The binder covered a patch of strands and neighbouring loops on an exo-alpha-sialidase from Rhodospirillales, a surface mixing aromatic rings, exposed backbone and a few charges. It was a three-helix minibinder of 64 residues. All structures and binding effects described here were predicted, not measured.

Target sequence: MTIALVDGFFTEAGSSDQVSLKDRFNLSLHGNFTATVVLQRSFDRGVTWHAVEALTAPIQTTGDEPEAYVNYRLSCTSYTAGPVFYRLSQ

Starting binder: SPDEDEMLAILDRRASRALSAGEADEILARLRRGLENAEPDSPNARVFARAIVRFEERLKRYEQ

Modelled complex:
Amino acid sequence: MTIALVDGFFTEAGSSDQVSLKDRFNLSLHGNFTATVVLQRSFDRGVTWHAVEALTAPIQTTGDEPEAYVNYRLSCTSYTAGPVFYRLSQ
Amino acid sequence: SPDEDEMLAILDRRASRALSAGEADEILARLRRGLENAEPDSPNARVFARAIVRFEERLKRYEQ
């Protein structure tokens, strides 16, 4: 059963909703876009955010978060064309 | 197209919750800005255009 899901699309610079992820999780970016999306995580419930990886092309991958109570989000830091479809889930 | 289907699926999930009028207007505004910024007659323009039509239709049926 899926208990964590954030999905959506970017049409401009901005950030996705945050989601708590632990252990193996899915990351998906797809679409025909020109944009920079940064995977970010927070150790303080969304007060400060740290870049994990900058993404500039479609990708289907997984991550692994060994620590409990870590929140993730996607932040579109520059946007030229989209939409950029995204998904963070487990 | 897969992108059109994906956009519609996301929007259908959003509309299945009770959206406020303000939330619905913001979604439409985002879609319209996306269409304005897309290359005319491109696949991306079609994604936005079809999404706008479908979302407006869904909102009218939801309000009934």
């Amino acid at each position: 059963m899926t208990i964590a899901l954030v999905d959506g699309f970017f049409t401009e610079a901005g950030s996705s909703d945050q989601v708590s992820l632990k252990d193996r999780f899915n990351l998906s970016l797809h679409g025909n876009f020109t944009a920079t999306v940064v995977l970010q995580r927070s150790f303080d419930r969304g007060v400060t955010w740290h870049a994990v990886e900058a993404l500039t092309a479609p990708i289907q991958t997984t991550g692994d978060e060994p620590e409990a109570y870590v929140n993730y989000r996607l932040s579109c830091t520059s946007y030229t064309a989209g939409p950029v479809f995204y998904r963070l889930s487990q | 197209s897969p992108d059109e289907d994906e956009m519609l699926a996301i929007l259908d999930r959003r509309a299945s919750r009770a959206l406020s009028a303000g939330e619905a207007d913001e979604i439409l505004a985002r879609l319209r800005r996306g269409l304005e910024n897309a290359e005319p007659d491109s696949p991306n323009a079609r994604v936005f255009a079809r999404a706008i039509v479908r979302f407006e239709e869904r909102l009218k049926r939801y309000e009934q």

Each round altered the parent, meaning the best design so far.

Round 1 combined I10->Q and F48->W. In helix 1, I10 had rested on target G8, F9 and F85, while F48 in helix 3 had covered target T11, G82 and P83. The variant was predicted to bind far worse than the parent. No reliable pose emerged. Added polarity at 10 or added bulk at 48 could have disturbed the nonpolar contact.

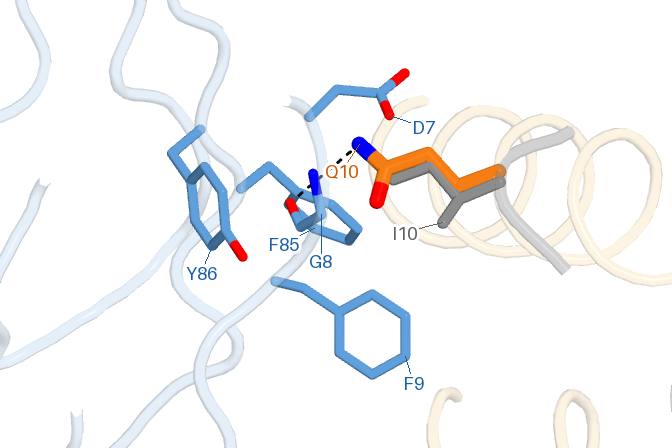
I10->Q near target G8, F9 and F85, with the old side chain gray, the new one orange and target residues blue. Only one of the repeated predictions is pictured each time, with dashes for its possible hydrogen bonds; the discussion ignores those that don't recur across predictions.

Round 2 made V47->S in helix 3, where valine had only grazed target P83 and F85. The predicted consequence was weaker binding. Serine made no lasting contact, and although binder N37 gained a hydrogen bond to the target backbone, R30 and N44 each lost one. Valine may have helped seat the helices.

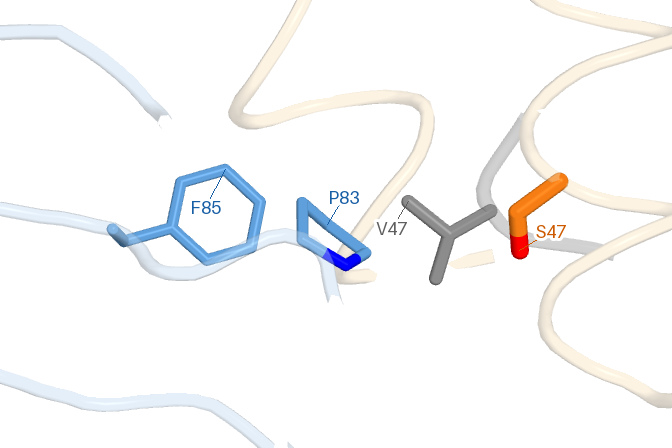
V47->S beside target P83 and F85.

Round 3 tried E6->K in helix 1, where glutamate had lain against target H30 and F85. This presumably left binding on par with the parent, which was retained. Lysine still touched F85, and binder D3 gained a hydrogen bond to H30. Charge seemed to matter little here.

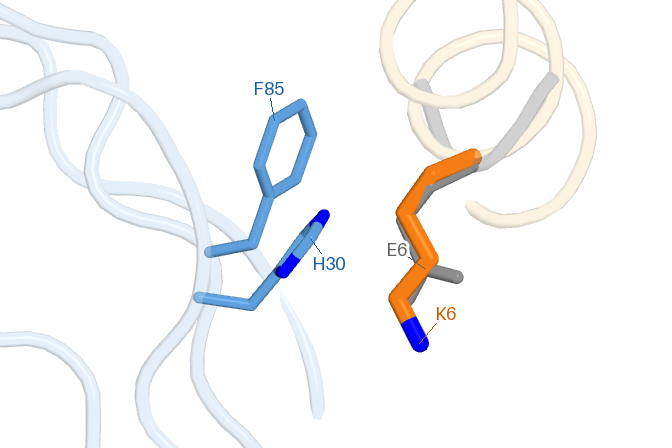
E6->K beside target H30 and F85.

Round 4 paired I10->M, at the contact with target G8, F9 and F85, with R13->N, replacing a helix 1 salt bridge to target D7. The modelled complex appeared less stable than the parent's. Methionine missed F9, and the short, neutral asparagine scarcely reached D7. Either loss could have been responsible.

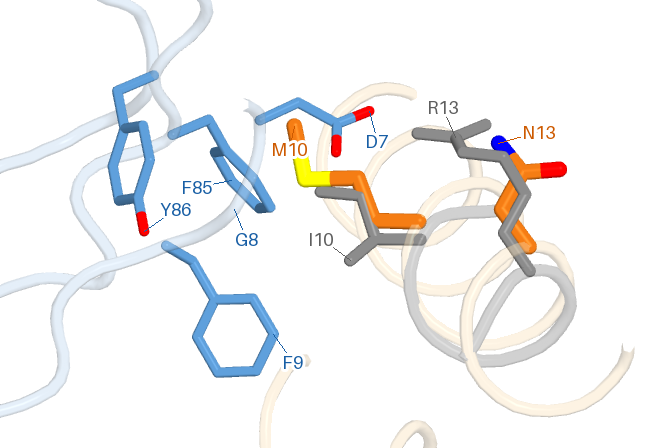
I10->M and R13->N near target D7, G8, F9 and F85.

Round 5 made R30->S in helix 2. Arginine had leaned on target F9 and hydrogen-bonded to its backbone. The variant was a worse predicted binder than the parent. Serine formed hydrogen bonds with target T11 instead, which apparently did not replace a long side chain's hold on F9.

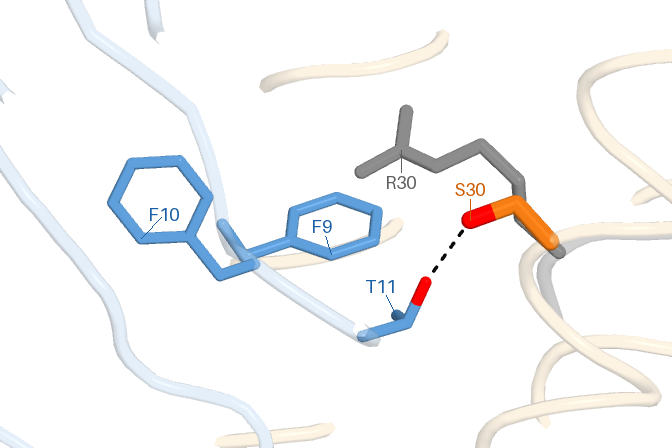
R30->S near target F9, F10 and T11.

Round 6 combined D3->V and F48->Y. D3 in helix 1 had touched target F85, and F48 had covered target T11, G82 and P83. Computed binding weakened. Valine added contact with P83, but tyrosine kept only T11, and binder R30 and N44 lost hydrogen bonds to the target backbone. The hydroxyl may have fitted poorly, though valine's role could not be separated.

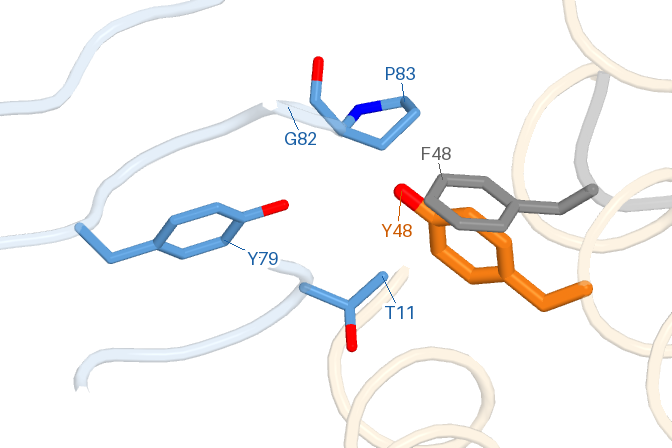
F48->Y near target T11, G82 and P83.

Round 7 introduced N37->M and N44->E. N37 in helix 2 had lacked a consistent target contact, while N44 in helix 3 had hydrogen-bonded to the backbone of target N32 and G82. The pair was predicted to make the binder superior, and it became the parent.

The pose shifted. Methionine settled on target T11 and Y79, while glutamate kept the N32 bond and lay against G31, P83 and F85. Helix 1 traded several contacts, with binder L11 reaching target F85. Both longer side chains plausibly helped by covering more surface.

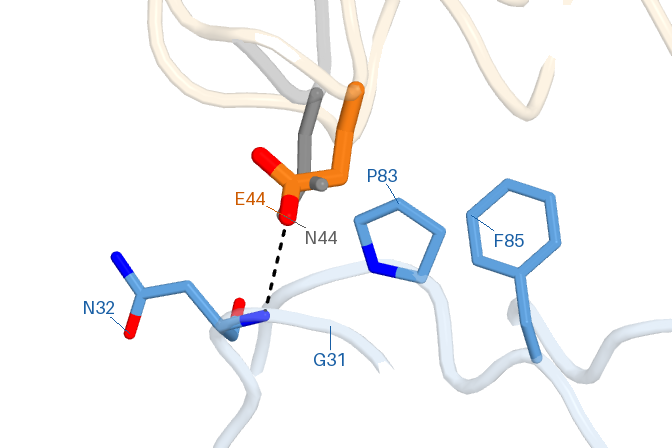
N44->E near target G31, N32, P83 and F85, with the old binder laid onto the new pose.

Round 8 combined R14->N with the reversal E44->N. R14 in helix 1 had bonded to the backbone of target D7, touched G8 and formed a salt bridge with target D17. E44 had held the contacts just described. The modelled complex appeared far less stable than the parent's. The pose moved again, N14 hardly met D7, and N44 regained its earlier backbone bonds without glutamate's packing. This round alone could not apportion the damage.

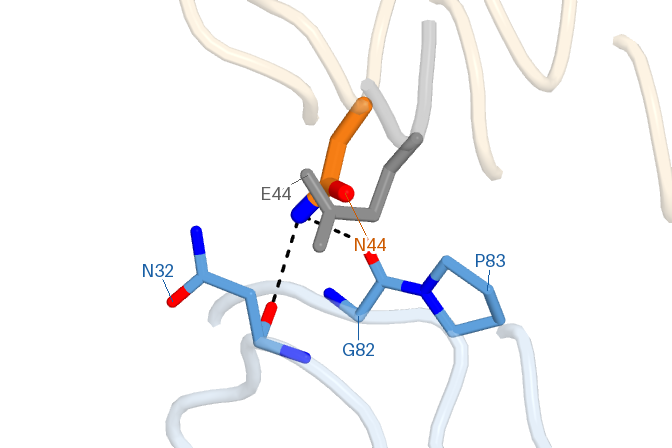
E44->N near target N32, G82 and P83, with the old binder laid onto the new pose.

Round 9 made M7->L and R13->A in helix 1. M7 had rested on target F85, and R13 had touched target L5 and paired with D7. The variant was expected to bind far worse than the parent. Its placement was too uncertain to read contacts from. Alanine could not form the salt bridge, and branched leucine may have fitted less well than flexible methionine.

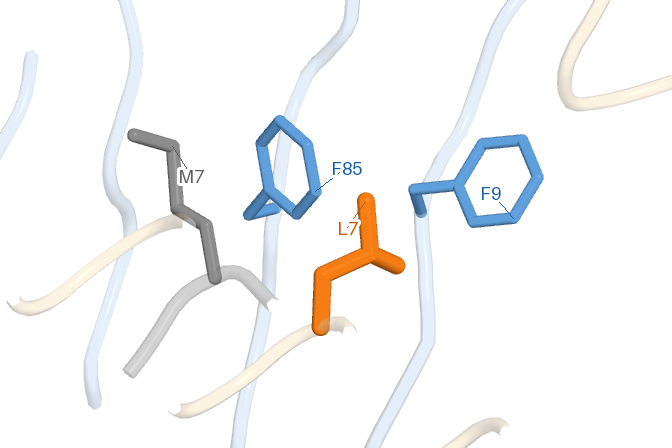
M7->L near target F9 and F85, with the variant laid onto the parent's pose.

Round 10 paired R33->K in helix 2 with E39->P in the following loop. The old residues had merely brushed target T11 and N32, respectively. Predicted binding strengthened, and both changes were carried forward. Lysine packed against T11, while proline lightly touched N32 and P83. Binder M37 gained contact with P83 as E44 lost it. Proline may have stiffened the loop, but neither change was tested alone.

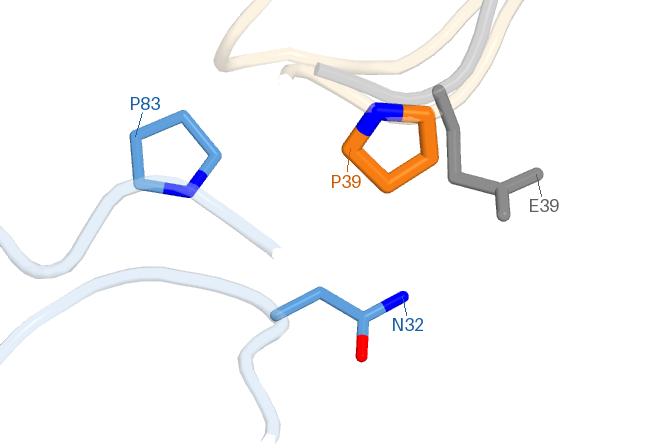
E39->P beside target N32 and P83.

Round 11 tried F48->L. In this parent, the ring sat against target F9, P83 and F85. The change was predicted to leave the binder far inferior, with no dependable pose. Leucine was nonpolar too, so the site probably needed phenylalanine's size and flat shape. The earlier tryptophan and tyrosine variants were consistent with a close fit, though each carried a second change.

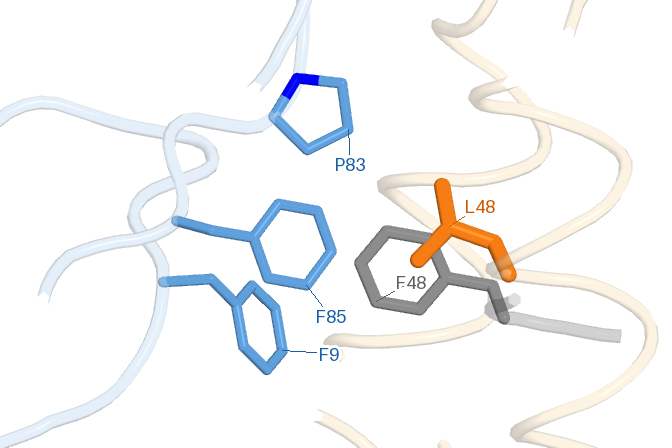
F48->L near target F9, P83 and F85, with the variant laid onto the parent's pose.

Round 12 combined I10->V and P39->R. Isoleucine had contacted target D7, G8 and F85, and proline had skimmed target N32 and P83. The computed complex appeared less stable than the parent's. Valine kept the same partners and arginine packed on N32, but binder E44 lost F85. Thinner packing at 10 or a looser loop might have explained it.

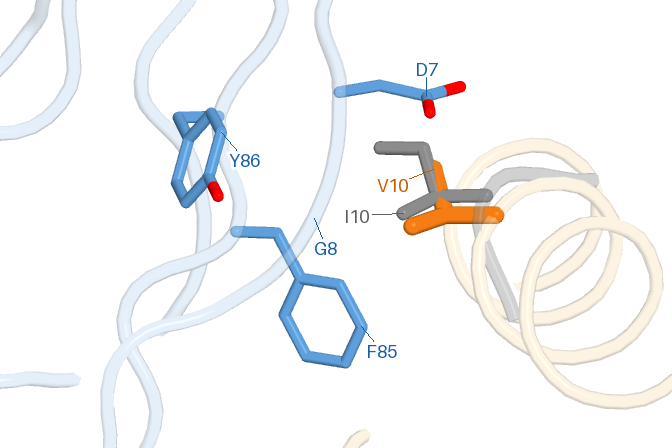
I10->V near target D7, G8 and F85.

Round 13 made R14->N alone. Arginine had been bonding to the backbone of target D7 and touching G8. The variant was a better predicted binder and became the parent. Asparagine kept the backbone bond and added another hydrogen bond to D7, suggesting that a short amide fitted well in this pose. That made E44->N the likelier cause of the loss in round 8, although the parents differed.

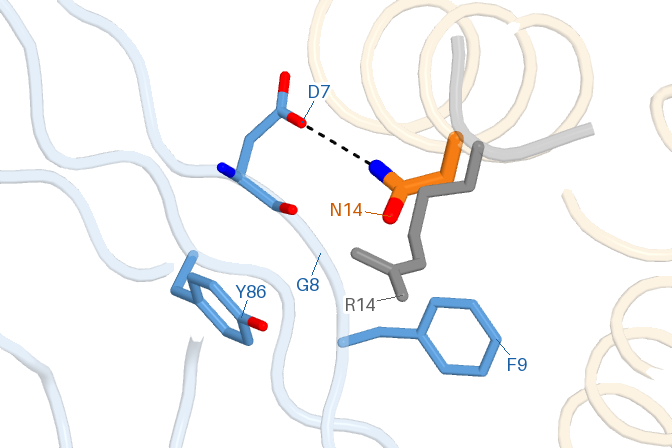
R14->N near target D7, G8 and F9.

Round 14 tried A15->G in helix 1, where alanine had made no persistent target contact. Predicted binding weakened sharply, and the binder could not be placed with confidence. Target contacts offered no explanation, but glycine's flexibility may have destabilized the helix facing D7.

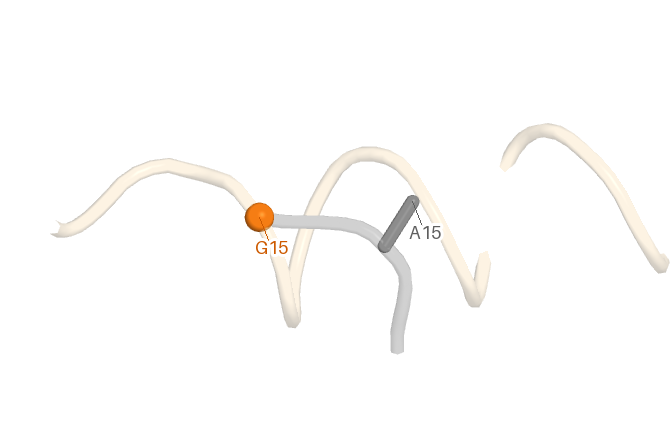
A15->G, with no target residue close enough to be drawn.

Round 15 made L35->A in helix 2, another position without regular target contact. This presumably made binding far inferior to the parent's, and the pose was unresolved. Leucine may have supported the binder's own fold, where alanine would leave a gap.

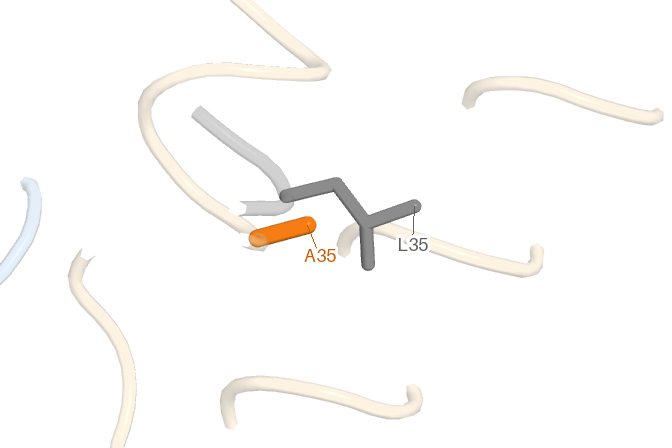
L35->A, with the variant laid onto the parent's pose and no target residue close enough to be drawn.

Round 16 tried R17->N in helix 1. Arginine had formed a salt bridge with target D7 and a hydrogen bond to its backbone. The modelled complex appeared less stable than the parent's. Asparagine held no lasting contact, probably because it lacked both the reach and the charge.

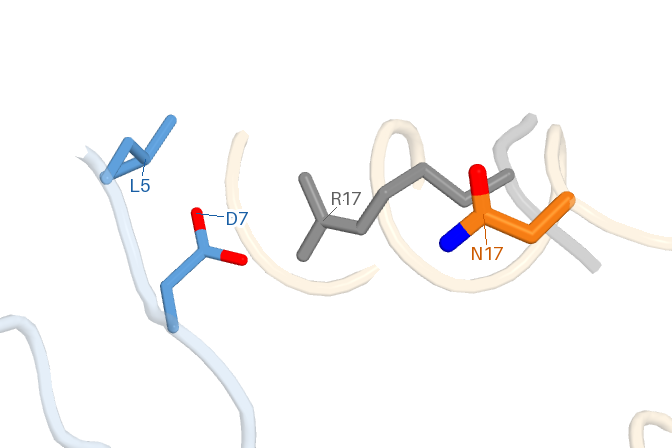
R17->N near target L5 and D7.

The best design overall came from round 13 and carried R14->N, R33->K, N37->M, E39->P and N44->E. It was predicted to bind far better than the starting design, with a confidently modelled interface.

Final binder: SPDEDEMLAILDRNASRALSAGEADEILARLRKGLEMAPPDSPEARVFARAIVRFEERLKRYEQ

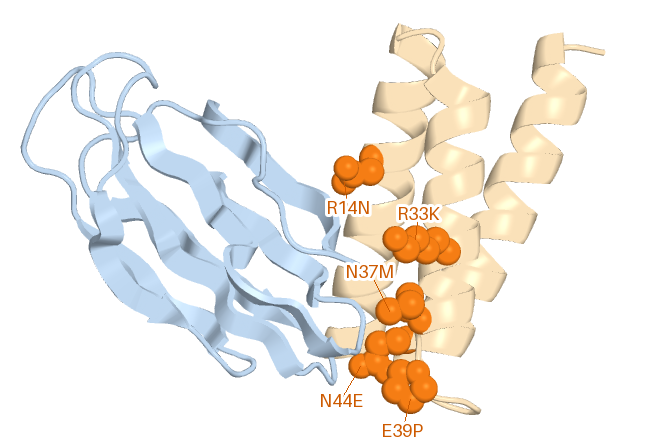
The final complex, with the target pale blue, the binder pale orange and side chains that differ from the start as orange spheres.

The predictions favored nonpolar cover over target F9, P83 and F85, supplied by binder M7, L11, L31 and especially F48, with I10 alongside on target G8. Around target D7, they favored long, positive side chains at binder 13 and 17 and a short amide at 14. Binder R30 suited the ring and backbone of target F9. Toward the target's loops, they favored M37 against T11, Y79 and P83 together with E44 at G31 and N32, and the pairing of K33 with P39.

Binder position 6 tolerated a charge reversal. The predictions argued against replacing F48, shortening R17 or R30, and trimming A15, L35 or V47, which seemed to support the interface while touching the target little or not at all.